# Varying a nanobody against ribosomal protein eS24

A leucine in a loop of the small ribosomal subunit protein eS24, from an unclassified Candidatus Bathyarchaeota archaeon, sits where the binding loops of our starting nanobody meet. CDR1, CDR2 and CDR3 all rest against it.

The target sequence: MELKHVTYRYNPLLERKEVYFEIDHSDVGSTPKRAEVRKLLAEHFGVEVGKVIVRKIETTTGTMVTRGEAHIYDSVEMAMFVEPDYILKRNQVITEEGEKAEEASEG

The starting nanobody: EVQLLESGGGEVQPGGSLRLSCAASGFTISRYIMSWYRQAPGKQREWVSHINPGGSTGYAESVKGRFTISRDNAKNTLYLQMSSLRAEDTAVYYCARADIIDYGYTFVWGQGTLVTVKP

Predicted structure:
């Protein structure tokens, strides 16, 4: 799978890149998992995966292209301050108890 | 009741300095992203600077090196130290508290204080 059409705007107040992207996954045939998307974006931007928050992923029915939105923060601390807990949990940035999950890898 | 009261604006010569103050009441400023915005005549309100709860700061490129944001938590007051002022810095300056929501933020605004840099 490959990132395509990556664009972003920087939000200086929230200290984050607001990213729009597409993924061509015709080589694997299945919708990318959130953790895989986080890794692709982290590699693309040269940042730690912990700074990458995927907000949404949408695959058009009958296509091998997924579109998404993500926020990439200047620091993990800022991500944890701004993003609601359910988003942080979905992105495996915090545990169920709200602690930083860097060592509690699910994959 | 949440209030933000700006002061310190006035007329100044190019190259001069001013210190703006924003007295906050009804909340603790160190728990929020606090910011300064400005609006020149006929233009949109633009971000100038912010300070986050951890004390990290950011500045618009047009003011970097000339403006310094700070806060005094004991007085619950936000400051903007402006130096090397230019004609393009003429604007109404607003203090703002950012309230974080799922899609970004909303603001609580002060009334503004006018800064005029004379030619």
């Amino acid at each position: 799978m490959e990132l395509k059409h990556v664009t972003y705007r920087y939000n200086p107040l929230l200290e984050r890149k607001e990213v729009y992207f597409e993924i061509d996954h015709s080589d694997v045939g299945s919708t990318p998992k959130r953790a895989e998307v986080r890794k692709l974006l982290a590699e693309h931007f040269g940042v730690e995966v912990g700074k990458v928050i995927v907000r949404k992923i949408e695959t058009t029915t009958g296509t091998m292209v997924t579109r998404g939105e993500a926020h990439i923060y200047d620091s993990v601390e800022m991500a944890m301050f701004v993003e609601p807990d359910y988003i942080l949990k979905r992105n495996q940035v915090i545990t169920e108890e709200g602690e930083k999950a860097e060592e509690a890898s699910e994959g | 009741e949440v209030q933000l009261l700006e002061s310190g604006g006035g007329e100044v010569q190019p190259g001069g300095s001013l210190r703006l103050s924003c007295a906050a009441s009804g909340f603790t400023i160190s728990r929020y992203i606090m910011s300064w915005y400005r609006q020149a005549p006929g233009k949109q309100r633009e971000w100038v600077s912010h300070i986050n709860p951890g004390g990290s700061t950011g500045y618009a490129e047009s003011v970097k090196g000339r403006f310094t944001i700070s806060r005094d938590n004991a007085k619950n007051t936000l400051y903007l130290q402006m130096s090397s002022l230019r004609a393009e810095d003429t604007a109404v300056y607003y203090c703002a508290r950012a309230d974080i929501i799922d899609y970004g933020y909303t603001f609580v605004w002060g009334q503004g204080t006018l800064v005029t840099v004379k030619p």

Every structure and outcome here comes from computer prediction, with nothing measured at the bench. Residues are numbered sequentially along each chain, not by an antibody scheme.

That leucine is the target's Leu13, and its loop also carries Pro12, Leu14 and Glu15. Nearby, a helical stretch of the target presents the hydrophobic Met78, Phe81 and Val82, while Arg55 and Tyr86 offer hydrogen bonds. Each variant is made from the best design so far, called the parent, and compared with it.

Variant 1. P53M and G104A come together. The binder's Pro53, in CDR2, rests on target Phe81, and Gly104, in CDR3, grazes target Leu14 and Arg16. Due to the pair, the predicted interaction is reinforced, and this becomes the parent. Met53 reaches Met78 as well as Phe81, while Ala104 makes no lasting contact. In CDR3, Ile100 gains Phe81, and Tyr103 packs against and hydrogen-bonds to Arg55, which loses its bond to the backbone of binder Asp102. Neither mutation can be credited alone.

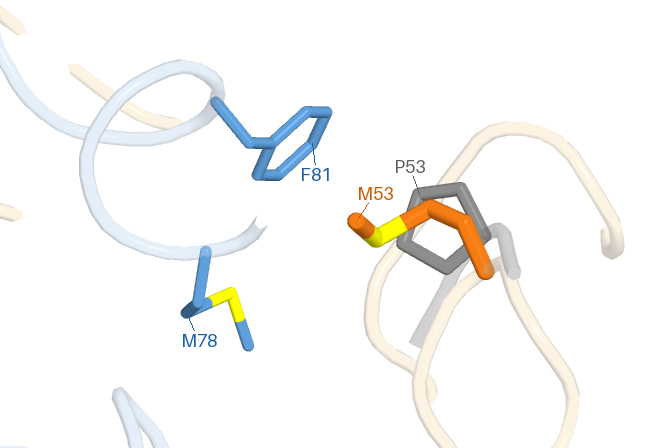
P53M beside target Met78 and Phe81, with the old side chain in gray, the new one in orange and target residues in blue. Each close-up shows one of several predicted models, with close polar atoms joined by dashes; the text follows the consensus of the predictions, so the two can differ.

Variant 2. S35W puts tryptophan in place of a CDR1 serine that just brushes target Leu13. The mutant is classed as strongly affinity-reducing in the prediction and is dropped. No reliable binding pose emerges, probably because so large a ring has no room next to Leu13.

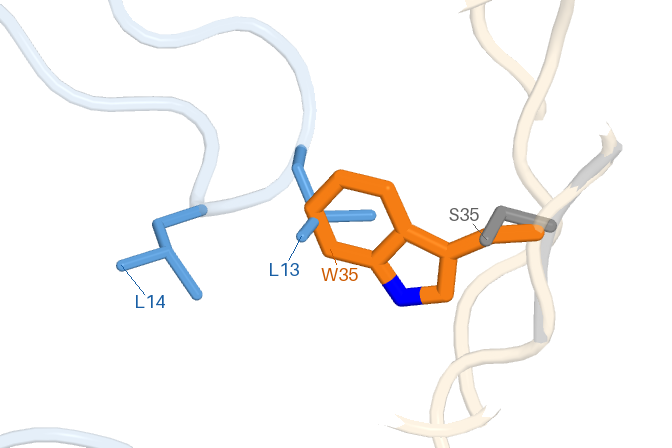
S35W laid onto the parent's pose, with target Leu13 and Leu14.

Variant 3. N52T changes a CDR2 asparagine that hydrogen-bonds to target Glu15 and lies against Met78. The model suggests that it leaves affinity far lower than before, so Asn52 stays. The binder can no longer be placed with confidence. Threonine is also polar, but its shorter, branched side chain may fail to reach Glu15.

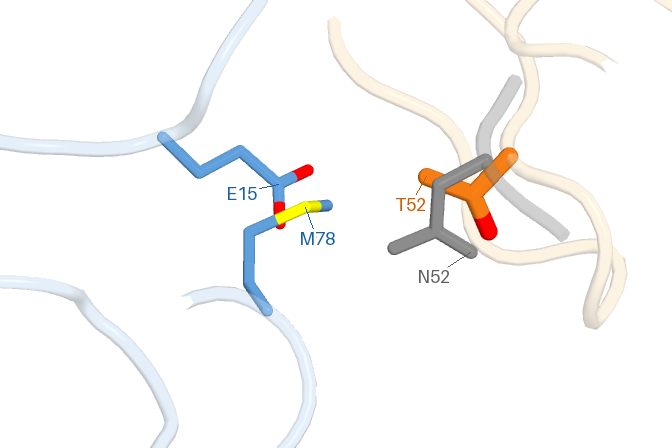
N52T with target Glu15 and Met78.

Variant 4. H50L replaces a CDR2 histidine that touches target Leu13 and Glu15 and hydrogen-bonds to the latter. The predicted effect on the binder's hold: much looser. The parent stands. There is no trustworthy pose to inspect, but leucine cannot hydrogen-bond through its side chain and may leave the glutamate's charge against a greasy surface.

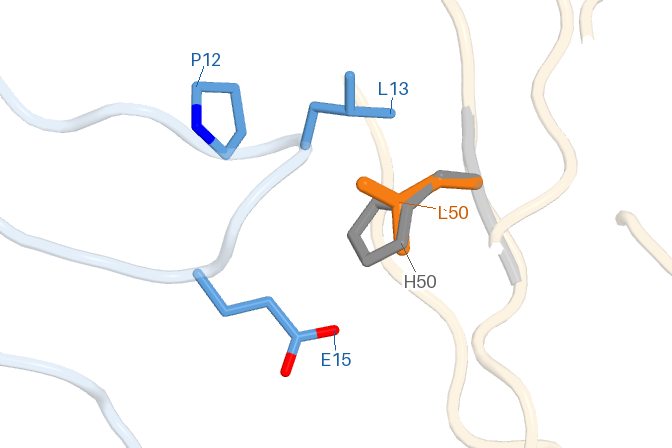
H50L laid onto the parent's pose, with target Pro12, Leu13 and Glu15.

Variant 5. M53P restores the binder's original proline, removing a methionine that spans target Met78 and Phe81. There is reason to expect that it makes binding weaker, and Met53 is retained. Proline touches only Phe81, and binder Asn52 loses its hydrogen bond to Glu15. In this parent, the methionine's longer reach seems useful.

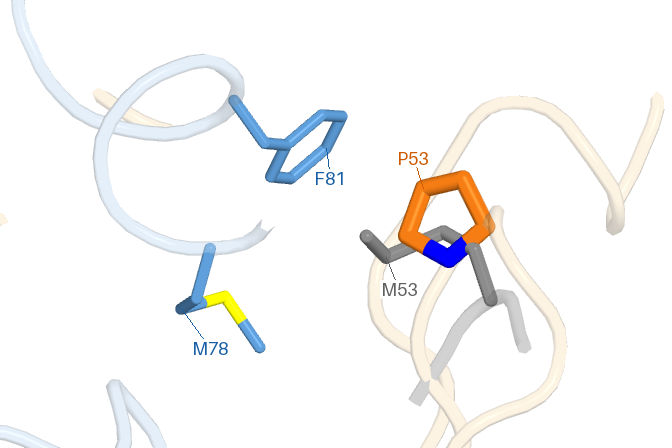
M53P with target Met78 and Phe81.

Variant 6. H50F puts a different flat ring where binder His50 meets target Leu13 and bonds to Glu15. Due to this mutation, the modelled interaction is severely undermined, and His50 stays. No dependable pose is found. Since leucine and phenylalanine both fare badly, the histidine's polar nitrogens probably matter more than bulk or aromaticity alone.

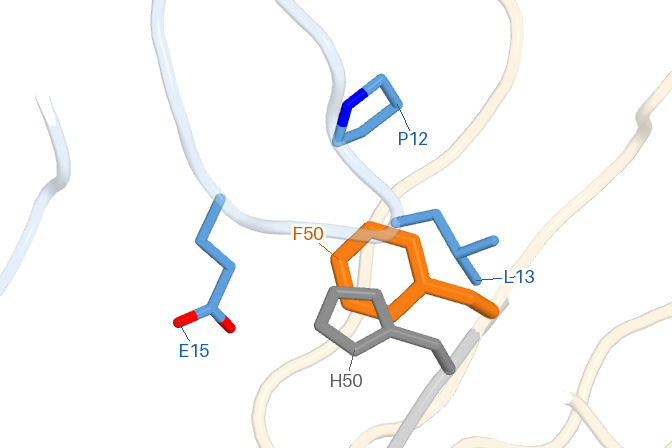
H50F with target Pro12, Leu13 and Glu15.

Variant 7. I100L moves a methyl branch in the CDR3 residue that sits on target Phe81 and Val82. The computed classification is sharply affinity-reducing, so the parent is unchanged. With no convincing pose, contacts cannot explain the size of the loss. Isoleucine's branch close to the backbone may help fit the helix or shape CDR3.

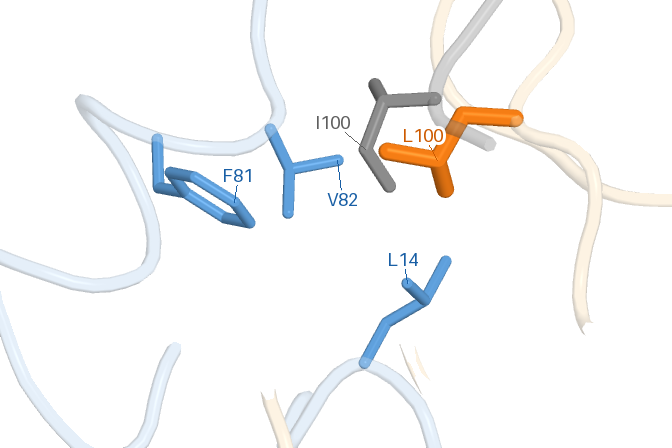
I100L with target Leu14, Phe81 and Val82.

Variant 8. A98Y enlarges a CDR3 alanine that lightly touches target Leu13. The model suggests that affinity ends up far lower, and the mutation is discarded. The complex has no well-defined pose. As at position 35, a small residue near Leu13 may be leaving space that the target needs.

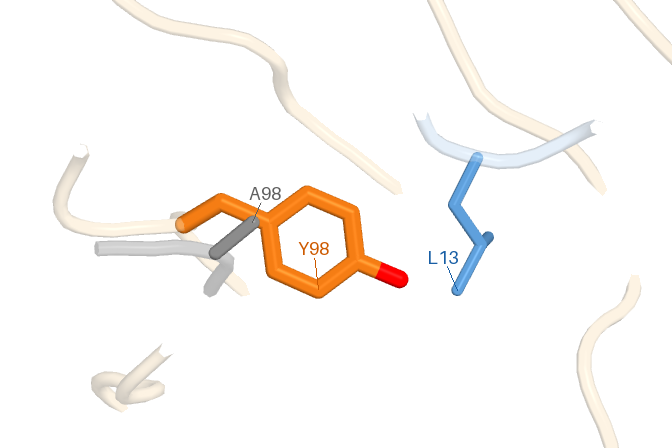
A98Y with target Leu13.

Variant 9. G54F adds an aromatic side chain to a CDR2 glycine that has no consistent target contact. The expected effect on the binder's hold: tighter. This is the new parent. Phe54 lies against target Glu77 and Met78, and binder Ser56 gains a hydrogen bond to Glu15, although binder Ile33 lets go of Met78 and Phe81. Covering more of the helix plausibly outweighs that loss.

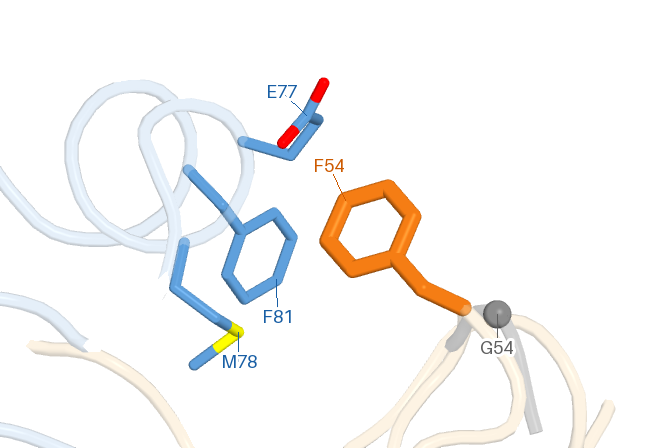
G54F with target Glu77, Met78 and Phe81.

Variant 10. Y105F removes the hydroxyl from a CDR3 tyrosine resting on target Leu13 and Leu14. There is reason to expect weaker binding, so Tyr105 remains. Phenylalanine touches the same leucines, and the contacts do not reveal what the hydroxyl contributes.

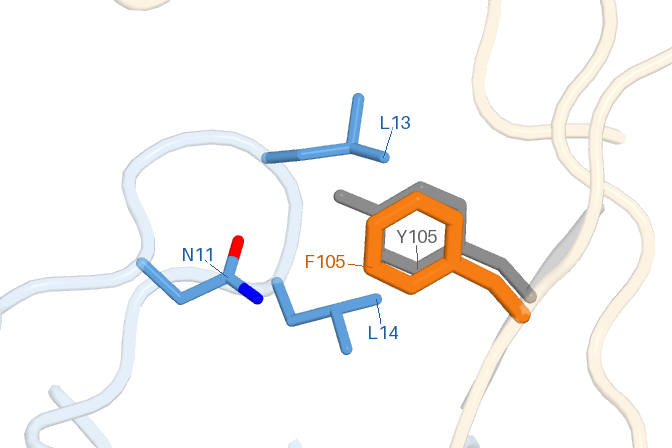
Y105F with target Asn11, Leu13 and Leu14.

Variant 11. Y103R replaces a CDR3 tyrosine that lies against target Arg55 and His71 and makes a backbone hydrogen bond to Arg16. Due to the swap, the predicted interaction is undermined, and Tyr103 is kept. Arginine preserves those contacts and adds target Glu83 and Pro84, but it brings a positive charge close to Arg55. Repulsion likely costs more than the extra packing returns.

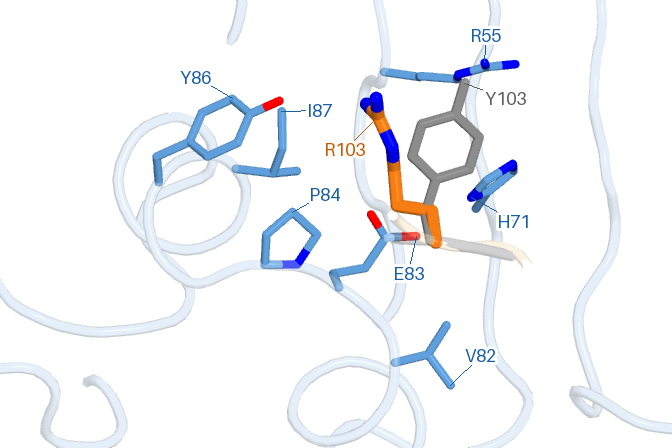
Y103R with target Arg55, His71, Glu83, Pro84 and their neighbors.

Variant 12. M53P comes up again, now beside Phe54, in a parent whose Met53 touches only target Phe81. The model suggests that it leaves affinity higher than before, and proline is carried forward. Pro53 keeps Phe81, binder Ile33 regains it while Ile100 loses it, and Asn52 picks up target Met78. The contrast with variant 5 shows how neighbors matter: with Phe54 covering Met78, methionine's reach may be redundant, and a rigid proline may serve the loop better.

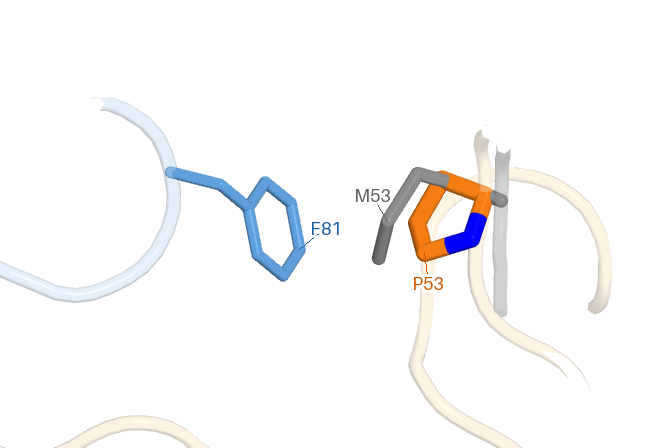
M53P with target Phe81.

Variant 13. P53M and D102F alter the binder's proline on target Phe81 and its CDR3 aspartate, which hydrogen-bonds to target Tyr86. The double mutant is predicted to be strongly affinity-reducing, and neither change is kept. Met53 still meets Phe81, but Phe102 only skims Val82 and Pro84, with no bond to Tyr86. Binder Ile100 gains Phe81, Phe54 loses it, and Asn52 loses Met78. Undoing variant 12 presumably explains part of the drop, and the missing hydrogen bond may add to it.

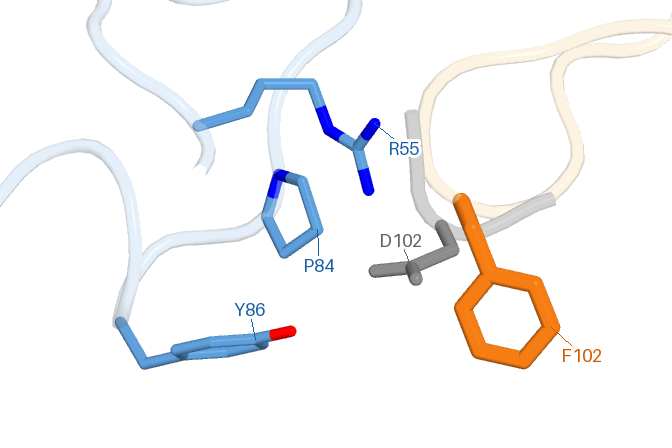
D102F with target Arg55, Pro84 and Tyr86.

Variant 14. N52W puts a large ring where the binder's asparagine bonds to target Glu15 and touches Met78. The modelled effect on the binder's hold: looser. Asn52 stays. Tryptophan keeps a hydrogen bond to Glu15 and spreads over Leu14, Met78, Phe81 and Val82, yet binder Phe54 loses Phe81 and Ser56 loses its bond to Glu15. The new contacts seem to come at the neighbors' expense.

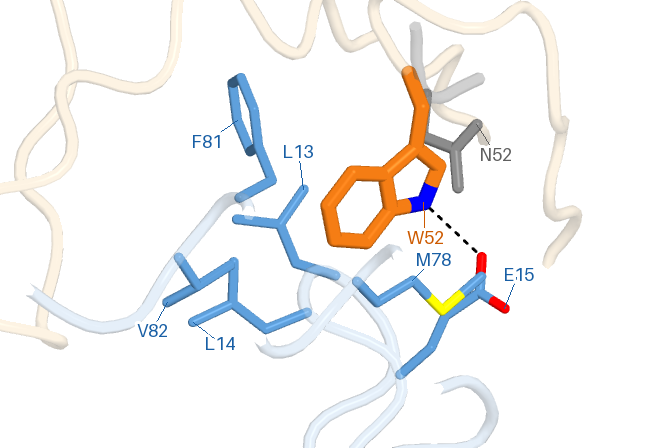
N52W with target Leu13, Leu14, Glu15, Met78, Phe81 and Val82.

Variant 15. S56K introduces a positive charge at the CDR2 serine that hydrogen-bonds to target Glu15. There is reason to expect binding that is neither clearly stronger nor clearly weaker, and the parent keeps serine. Lysine lies along Glu15 and forms salt bridges with it and with target Asp74. The cost of immobilizing a flexible side chain and stripping water from the charges may cancel the gain.

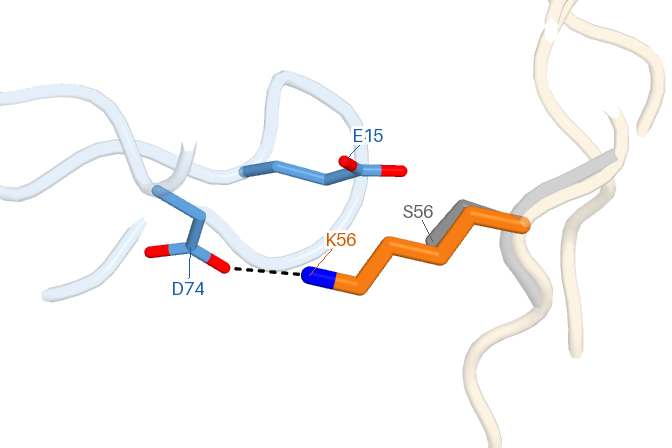
S56K with target Glu15 and Asp74.

Variant 16. F107L shrinks a CDR3 phenylalanine that presses on target Leu13. Due to this mutation, the computed interaction is reinforced, and the variant becomes the parent. Leu107 makes only glancing contact with Leu13, so added packing is not the explanation. A smaller hydrophobic side chain perhaps eases crowding.

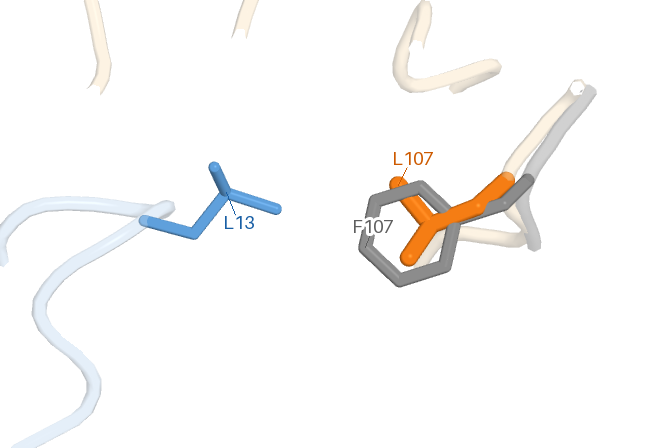
F107L with target Leu13.

Variant 17. L107R swaps that binder leucine, at the fringe of target Leu13, for a charged residue. The prediction classes the mutant as affinity-reducing, so Leu107 stays. Arginine finds no stable contact with the target, and its charge is probably a poor match for the hydrophobic surroundings.

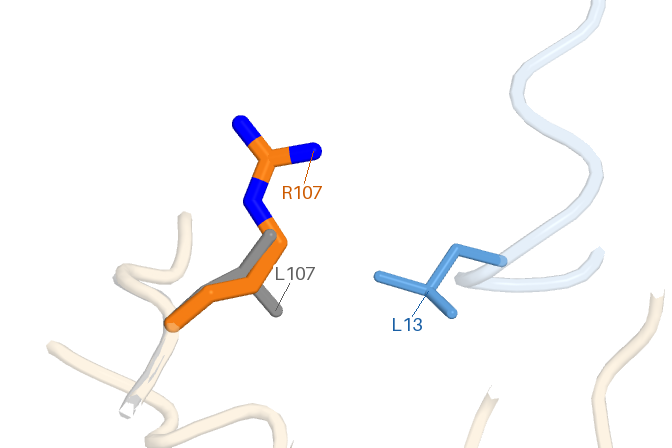
L107R with target Leu13.

Variant 18. I100K and D102A change the CDR3 isoleucine on target Val82 and the aspartate bonded to target Tyr86. The model suggests that together they leave affinity lower, and both are set aside. Lys100 hydrogen-bonds to the backbone of Phe81 and Val82, while Ala102 has no persistent contact. Binder Tyr103 loses its links to Arg16 and Arg55 and meets Tyr86 instead, Ile33 gains Met78, and Tyr105 gains Val82. The disrupted polar contacts of CDR3 may be responsible, but the effects of the two mutations cannot be separated.

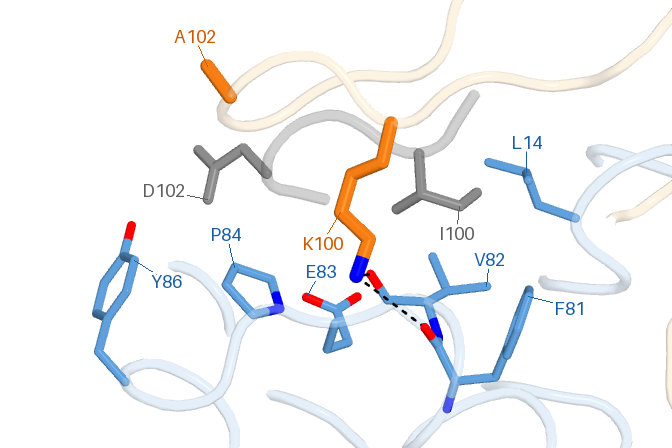
I100K and D102A with target Phe81, Val82, Tyr86 and their neighbors.

The best design overall is variant 16, which is predicted to bind far better than the start. It carries G54F, G104A and F107L, with position 53 back at its original proline.

Its sequence: EVQLLESGGGEVQPGGSLRLSCAASGFTISRYIMSWYRQAPGKQREWVSHINPFGSTGYAESVKGRFTISRDNAKNTLYLQMSSLRAEDTAVYYCARADIIDYAYTLVWGQGTLVTVKP

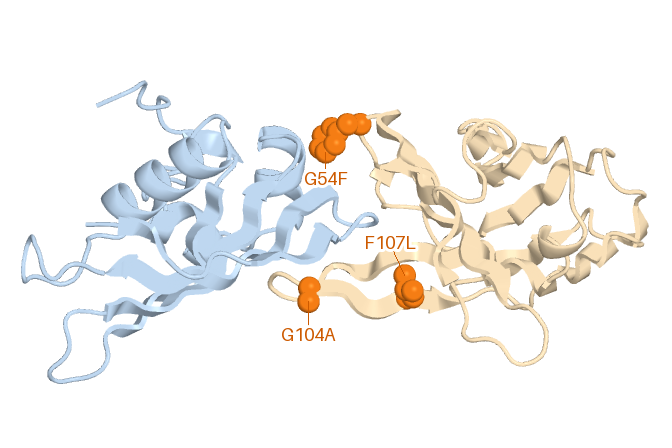
The whole final complex, with the target in pale blue, the binder in pale orange and the side chains that differ from the start as orange spheres.

Around the target's Leu13, the predictions favor a hydrophobic surround that is not overfilled. The binder's Ile33, His50 and Tyr105 meet that leucine, and framework Trp47 rests on neighboring Pro12. Positions 35 and 98 do much better small than with large aromatics. Position 105 prefers tyrosine to phenylalanine, and 107 prefers leucine to either phenylalanine or arginine.

For the target's Glu15, they favor hydrogen bonds from the binder's His50, Asn52 and Ser56, with no clear benefit from a lysine salt bridge. The helical patch from Glu77 to Val82 suits nonpolar binder side chains of particular shapes: phenylalanine at 54, proline at 53 once that ring is present, and isoleucine at 100. At the polar edge, the favored arrangement has binder Asp102 bonded to Tyr86 and binder Tyr103 against Arg55 and His71.

The predictions argue against a nonpolar residue at binder position 50, threonine or tryptophan at 52, a positive charge beside the target's Arg55, and extra bulk next to Leu13.